The target is a bacterial Cys-tRNA(Pro)/Cys-tRNA(Cys) deacylase.

Target sequence: MKKTNAMRILESAHIPYETASYDDDGEHELGRGAAEALAKKIGVDPKLVFKTIVMRTETKELCVFCESAMREINLKKARTAAGAKEIEPVKPDELLQLTGYVRGGCSPLGMKRKYRTFIDTCALDCEKIYISAGVRGEQIIIKPDDLIKACDALVCDLAL

Starting nanobody, numbered sequentially along the chain: EVQLVESGGGLVKPGGSLRLSCAASGFTLGYRDMAWFRQAPGKEREFVSKIEHLGSTEYADSVKGRFTISRDNAKNSLYLQMNSLRAEDTAVYYCARVNRSFGPPEYIWGQGTLVTVSS

Co-folded model of the target and the binder:
């Protein structure tokens, strides 16, 4: 298995993790419900699969948000957490340039620039969570407390 | 493995004080909502106090002004300072981690520590 940037960060920090692979459908469907479909392929509760969503503030700052597949981000809570007046998700075709990751393979770890990272409080109710390893078809399995440390993340209530 | 271990219980006279401790392992206590509950003989387990991960606290009316919940994140520990103890405070006291993001509240319990308030 190839080591991704996210995996190398965890190994450098001596943070334990496991991996899970799934059959990536390629470019067919990466929209709503993609994380739930991924959970079914792996055979895990969808609440444990966390989406990584990059958003832009009115000042053009980029912020990274991690949220369970079973919840949706409340934009008012997200802009409040970021201390912003306005916030919106970046367009899918911007993701590679901004993060170094392609759509469907965006990890909160190992982006080409450091961005402020926010993780929904629901992660803390899970023993382990699934995040992208930074490529389609690969997930990292990690304790939420370790992800918070690895990302230098803030924990906040982000959900509708 | 997630564990919560209470200590500091004992026998104390009315009007006295005790400090209960709860040592947490297997998770970071300061990232969680944490609570104290108690169960007197023949009664149901009842809420005593809660501290939310951002620091907000809540107390049952029966203990308000007498009990103080706190934590020490460096020691990964939760505390309950109990002052002006009364006979009706006699109970087994339980430390709890509160999980509530995906439905009704669920708790991970410690084993309990006995507090007896008696002349």
């Amino acid at each position: 298995m190839k080591k991704t940037n996210a995996m190398r960060i965890l190994e450098s920090a001596h943070i334990p993790y496991e991996t899970a692979s799934y059959d990536d459908d390629g470019e067919h469907e990466l929209g709503r419900g993609a994380a739930e479909a991924l959970a079914k392929k792996i055979g895990v509760d969808p609440k444990l699969v966390f989406k990584t969503i990059v958003m832009r503030t009115e000042t053009k700052e980029l912020c990274v948000f991690c949220e369970s597949a079973m919840r949706e981000i409340n934009l008012k809570k997200a802009r409040t957490a970021a201390g912003a007046k306005e916030i919106e998700p970046v367009k899918p075709d911007e993701l590679l340039q901004l993060t170094g990751y392609v759509r469907g393979g965006c990890s909160p770890l190992g982006m080409k620039r450091k961005y402020r990272t926010f993780i929904d409080t629901c992660a803390l109710d899970c023993e382990k969570i699934y995040i992208s390893a930074g490529v389609r078809g690969e997930q990292i399995i990690i304790k939420p407390d370790d992800l918070i440390k690895a990302c230098d993340a803030l924990v906040c209530d982000l959900a509708l | 493995e997630v564990q919560l271990v209470e200590s500091g219980g004992g026998l104390v006279k009315p009007g006295g004080s005790l400090r209960l401790s709860c040592a947490a392992s297997g998770f970071t206590l300061g990232y969680r909502d944490m609570a104290w509950f108690r169960q007197a003989p023949g009664k149901e387990r009842e809420f005593v106090s809660k501290i939310e991960h951002l620091g907000s606290t809540e107390y049952a009316d029966s203990v308000k002004g007498r009990f103080t919940i706190s934590r020490d994140n460096a020691k990964n520990s939760l505390y309950l300072q109990m002052n002006s103890l009364r006979a009706e405070d006699t109970a087994v006291y339980y430390c709890a981690r509160v999980n509530r993001s995906f439905g009704p509240p669920e708790y991970i319990w410690g084993q309990g520590t006995l507090v007896t308030v008696s002349s």

Every structure and change in binding described here is computed by a prediction model, not measured.

## Trial 1: R100H+S101D

Would swapping the starting design for R100H+S101D improve predicted binding?

Result: No, it is a setback. In the binder's CDR3, R100 and S101 both hydrogen-bond through their backbones to target D125, and the serine side chain adds its own bond. The variant cannot be placed reliably, but an aspartate beside that acidic residue may be repelled. The start remains the incumbent.

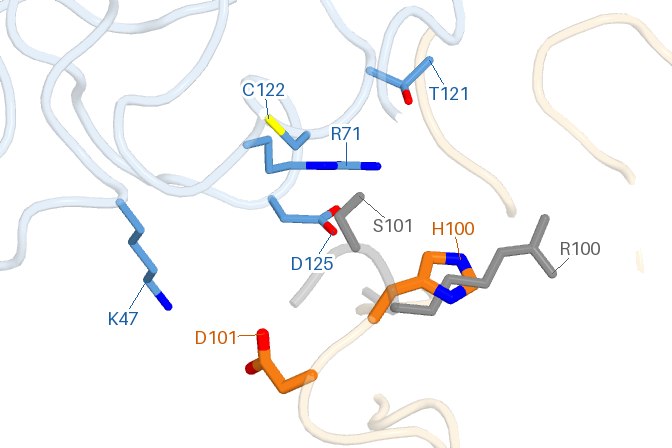
R100H+S101D overlaid on the incumbent's pose near target C122 and D125, with old side chains gray, new ones orange and target residues blue. Throughout, dashed lines are the polar contacts of just the one model drawn; the text follows the consensus of the predictions, so the two can differ.

## Trial 2: R32N

Does R32N make the modelled association less stable?

Result: Yes, it becomes less stable. R32, in CDR1, forms a salt bridge with target D145, lies against target L124 and hydrogen-bonds to that leucine's backbone. No dependable pose emerges with asparagine, which is neutral and probably too short to span both residues.

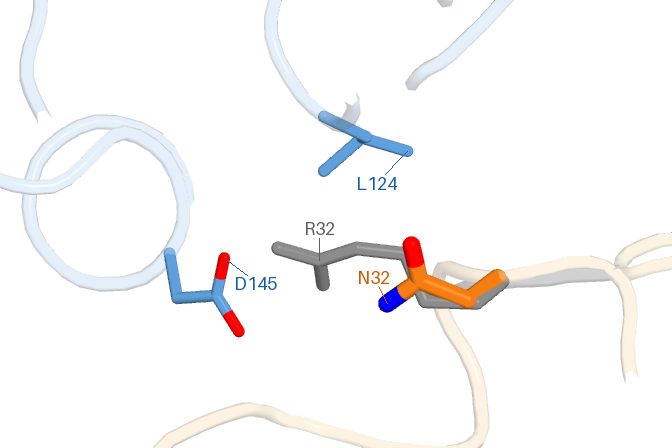
R32N overlaid on the incumbent's pose, with target L124 and D145.

## Trial 3: Y31S+S101F

Is the target predicted to be bound less tightly after Y31S+S101F?

Result: Yes, less tightly. CDR1's Y31 rests against target L124, D145 and I148, and serine offers much less surface. Phenylalanine, meanwhile, lacks the hydroxyl that links binder S101 to target D125. The variant's placement is uncertain, and either mutation could be responsible.

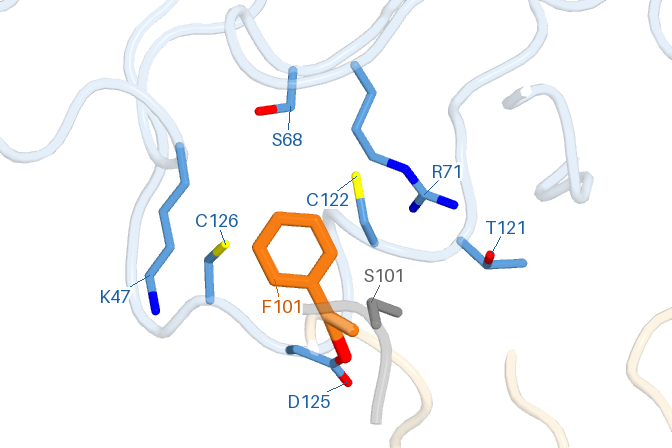
S101F among target R71, T121, C122 and D125.

## Trial 4: F27N+N99V

Would replacing the incumbent with F27N+N99V give a better predicted binder?

Result: No, a worse one. In the incumbent, F27 of CDR1 only grazes target D145, while N99 of CDR3 sits against target D125. Valine may suit that charged neighbor poorly, or losing the ring may unsettle CDR1. Without a trustworthy pose, both are conjecture.

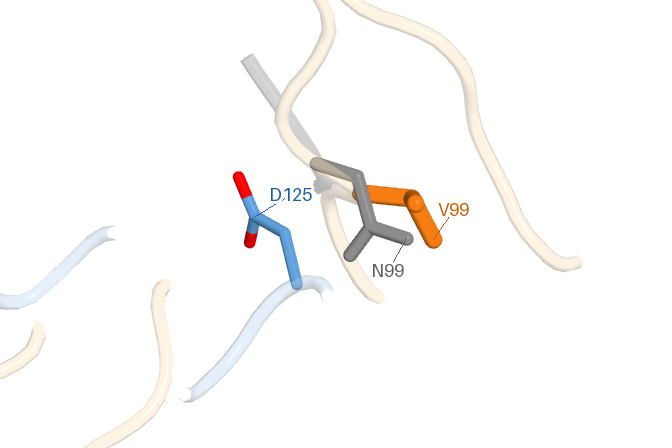
N99V overlaid on the incumbent's pose beside target D125.

## Trial 5: F27Y+S101G

Does F27Y+S101G destabilize the predicted complex?

Result: Yes, it is less stable. Tyrosine adds a hydroxyl at the fringe of the interface, near target D145. Glycine removes the side chain that meets target C122 and D125, and may loosen CDR3. The model finds no convincing arrangement, and the two effects cannot be separated.

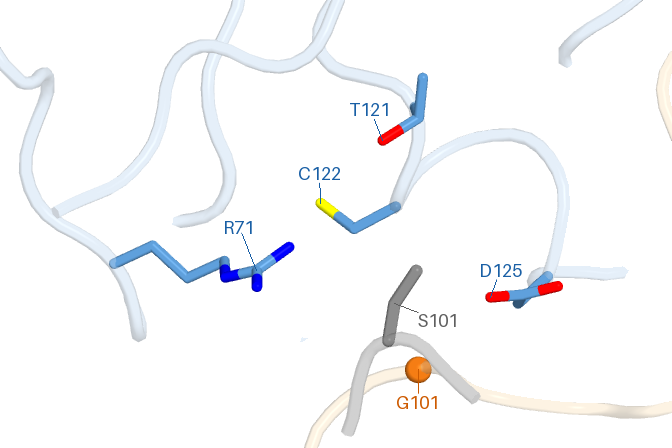
S101G with target R71, T121, C122 and D125.

## Trial 6: Y31L

Should we expect the target to be held less tightly after Y31L?

Result: No, the prediction is tighter binding. Where tyrosine touches target L124, D145 and I148, leucine keeps only L124, so the contacts alone do not explain the gain. Perhaps a compact hydrophobic side chain fits against that target leucine without crowding D145. Y31L is carried forward.

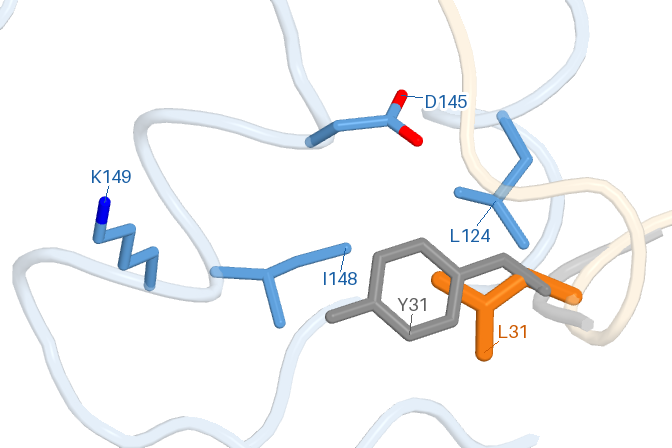
Y31L beside target L124, D145 and I148.

## Trial 7: R32V

Would exchanging the incumbent for its R32V variant improve computed binding?

Result: No, it is a large setback. Valine's short, nonpolar side chain can supply neither the salt bridge to target D145 nor the hydrogen bond to the backbone of target L124. The binder has no well-defined placement, suggesting that hydrophobicity cannot replace these polar links.

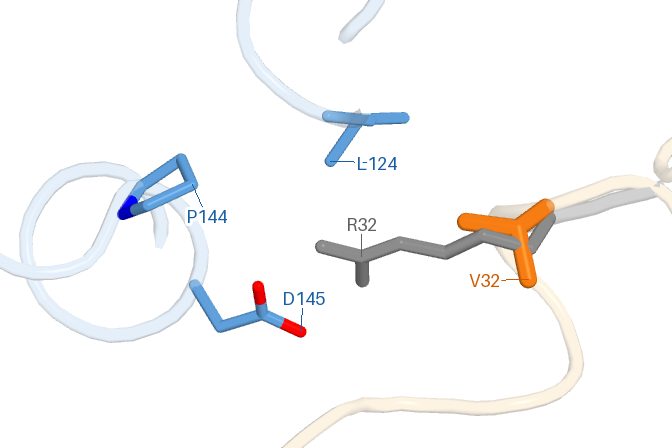
R32V overlaid on the incumbent's pose, with target L124, P144 and D145.

## Trial 8: H53R+F102W

Does H53R+F102W make the computed association less stable?

Result: No, it becomes more stable. At CDR3 position 102, tryptophan keeps phenylalanine's contacts with target K47, S68 and C122, gives up D125, and reaches the target loop residues M70 and R71. The backbone of binder S101 also gains a hydrogen bond to R71. In CDR2, where H53 has no consistent partner, arginine brushes target T121, L124 and V155.

The larger ring plausibly covers its patch better, though neither mutation is tested alone. Both join the incumbent.

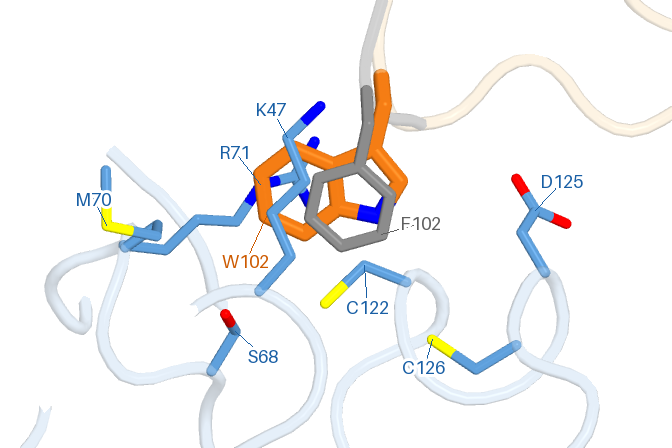
F102W among target K47, S68, M70, R71 and C122.

## Trial 9: R97W

Will the target be bound less tightly in the model after R97W?

Result: Yes, less tightly. CDR3's R97 makes only glancing contact with target L124, whereas tryptophan lies against target D125, C126 and E127. Binder V2 also meets E127, and binder N99 gains a hydrogen bond to the backbone of D125. These additions do not explain the decline, though losing a positive charge near an acidic stretch might.

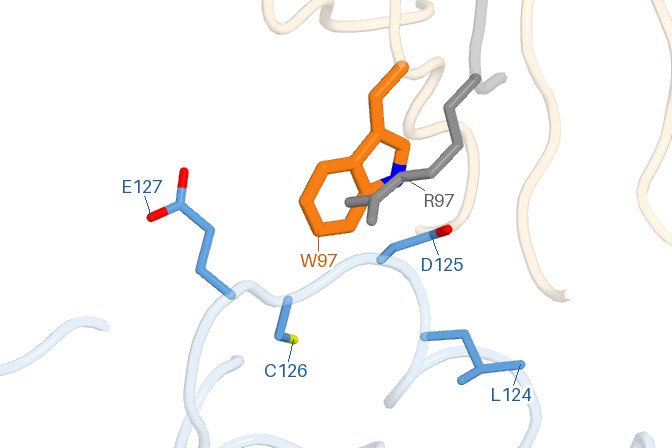
R97W alongside target L124, D125, C126 and E127.

## Trial 10: R32Y

Would adopting R32Y improve on the incumbent's predicted binding?

Result: No, it falls far behind. Tyrosine is large and can donate a hydrogen bond, but it has no positive charge to pair with target D145. No reliable complex emerges, so bulk and a hydroxyl appear to be poor substitutes for arginine.

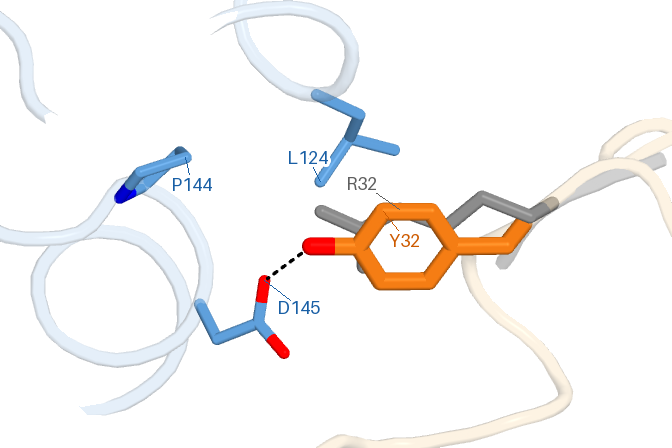
R32Y near target L124, P144 and D145.

## Trial 11: R32Y+V98I

Does R32Y+V98I weaken the modelled association?

Result: Yes, greatly. The salt bridge to target D145 is again impossible, and the pose is unresolved. Isoleucine slightly enlarges a CDR3 residue that scarcely reaches target D125, and brings no evident rescue. R32Y alone is enough for a large loss.

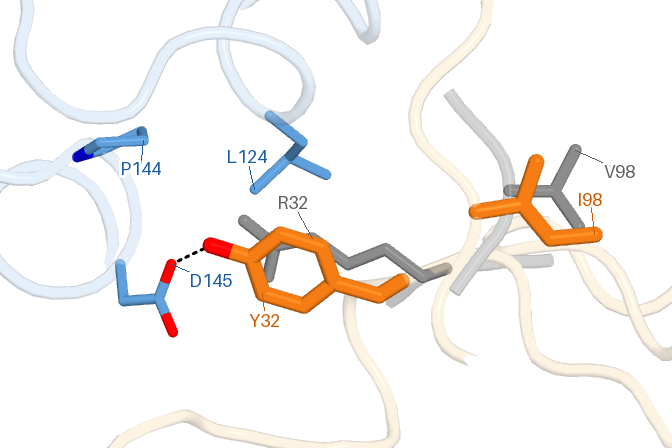
R32Y+V98I with target L124, P144 and D145.

## Trial 12: R97F+W102Y

Is a looser hold on the target predicted after R97F+W102Y?

Result: Yes, much looser. F97 finds no steady partner. Y102 leaves target S68, M70, R71 and C122 and sits against D45, K47 and L48, hydrogen-bonding to the backbone of K47. Elsewhere, binder R32 loses its hydrogen bond to target L124, and binder N99 and R100 lose their contacts with target D125. The pair seems to shift the binder away from its main anchors.

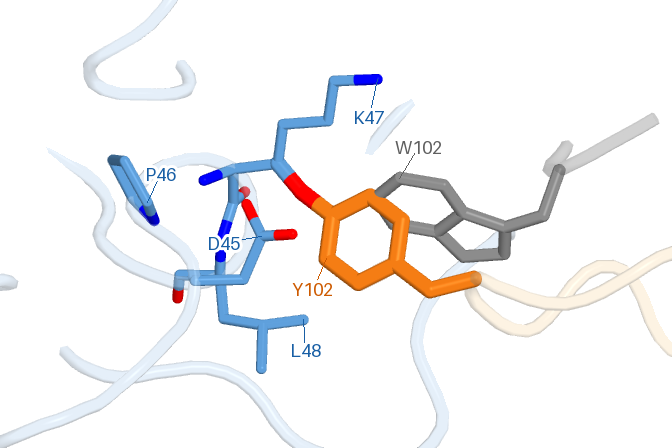
W102Y near target D45, K47 and L48, with the incumbent overlaid on the variant's pose.

## Trial 13: L31A+R53V

Would trading the incumbent for L31A+R53V improve expected binding?

Result: No, it is a major step back. Alanine may be too small to reach target L124 as leucine does, and valine lacks the length that brings R53 near target T121 and V155. With no credible pose, the loss cannot be assigned to either.

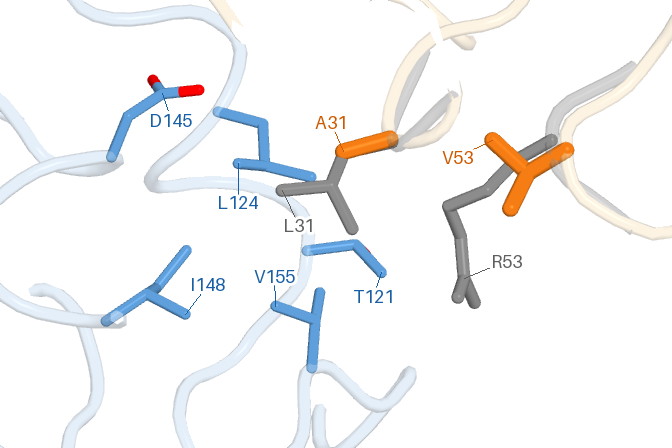
L31A+R53V overlaid on the incumbent's pose, with target T121, L124 and V155.

## Trial 14: F27R+W102L

Does F27R+W102L make the predicted complex less stable?

Result: Yes, far less stable. Leucine probably cannot cover the target patch that W102 spans, from K47 and S68 to M70, R71 and C122. Arginine at binder position 27 could in principle attract target D145, but could also disturb CDR1. The model cannot place this variant with confidence, so the cause stays open.

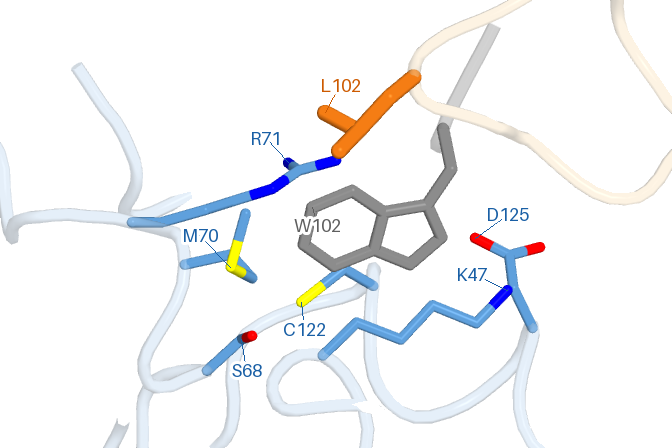
W102L among target K47, S68, M70, R71 and C122.

## Trial 15: R32K+R53N

Will the modelled binder hold its target less tightly after R32K+R53N?

Result: Yes, much less tightly. Lysine keeps the charge but lacks arginine's broad guanidinium group, which may be needed to engage target D145 and the L124 backbone together. Asparagine also shortens the CDR2 side chain near target V155. Given two mutations and an uncertain pose, the case against lysine is only suggestive.

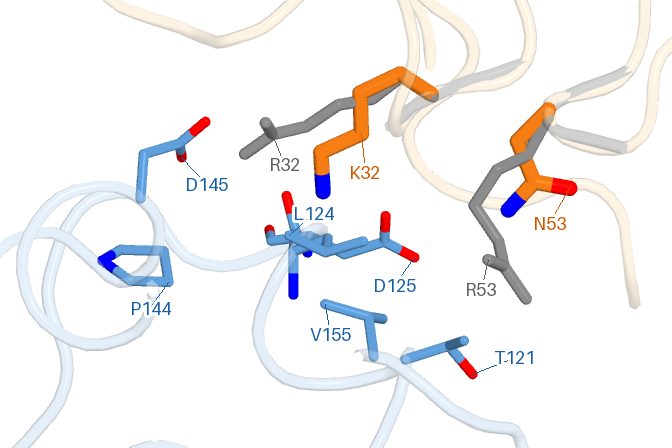
R32K+R53N overlaid on the incumbent's pose, with target L124, D145 and V155.

## Trial 16: R100N+S101R

Would swapping the incumbent for R100N+S101R improve predicted binding?

Result: Yes, it is an improvement. N100 keeps the backbone hydrogen bond to target D125, and R101 keeps those to target R71 and D125. Serine's side-chain bond disappears, but arginine extends the packing from target C122 and D125 to T121. Binder W102 also gains a hydrogen bond to the backbone of C122.

A long, positive side chain plausibly suits this helical surface around an aspartate, though the gain belongs to the pair. Both mutations are kept.

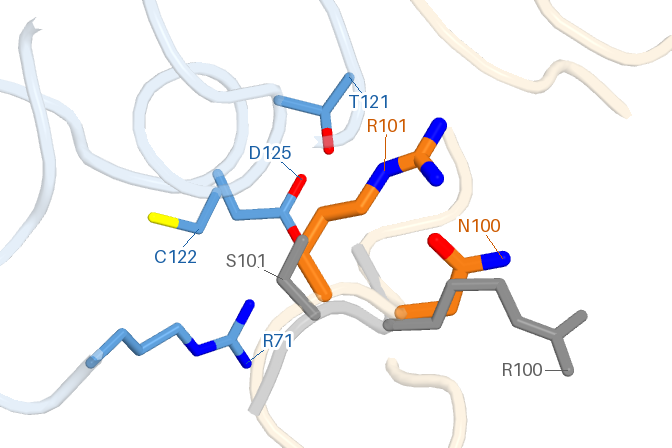
R100N+S101R with target R71, T121, C122 and D125.

## What the predictions favor

The best design overall is Y31L+H53R+R100N+S101R+F102W, which has a confidently modelled interface and is predicted to bind far better than the start.

Final sequence: EVQLVESGGGLVKPGGSLRLSCAASGFTLGLRDMAWFRQAPGKEREFVSKIERLGSTEYADSVKGRFTISRDNAKNSLYLQMNSLRAEDTAVYYCARVNNRWGPPEYIWGQGTLVTVSS

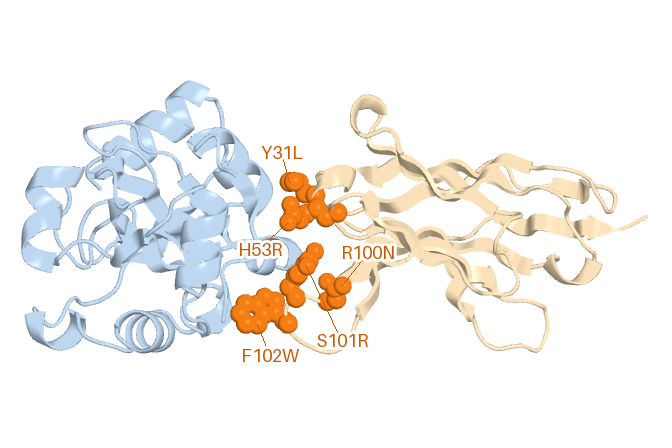
The whole final complex, with the target pale blue, the binder pale orange and side chains that differ from the start as orange spheres.

The predictions favor a binder that engages two helical aspartates on the target, D125 and D145, and covers the surface beside them. In CDR1, T28 hydrogen-bonds to D145, and R32 links it to target L124. Arginine at 32 is the clearest preference, since every variant replacing it fares worse. At 31, leucine is favored over tyrosine for contact with L124.

In CDR3, N99 rests against target D125 while the backbones of 100 and 101 hydrogen-bond to it, with asparagine and arginine the preferred pair there. Position 102 appears to want a broad aromatic ring that reaches target M70 and R71. In CDR2, the long R53 side chain hydrogen-bonds to the backbone of target V155 in the final model. These preferences all rest on paired mutations.

The predictions disfavor replacing R32 or putting tryptophan at 97. Less certainly, they argue against smaller residues at 102, very small ones at 31, and aspartate, phenylalanine or glycine at 101. They also caution against adding contacts for their own sake: W97 touches more of the target and ranks lower, while L31 touches less and ranks higher.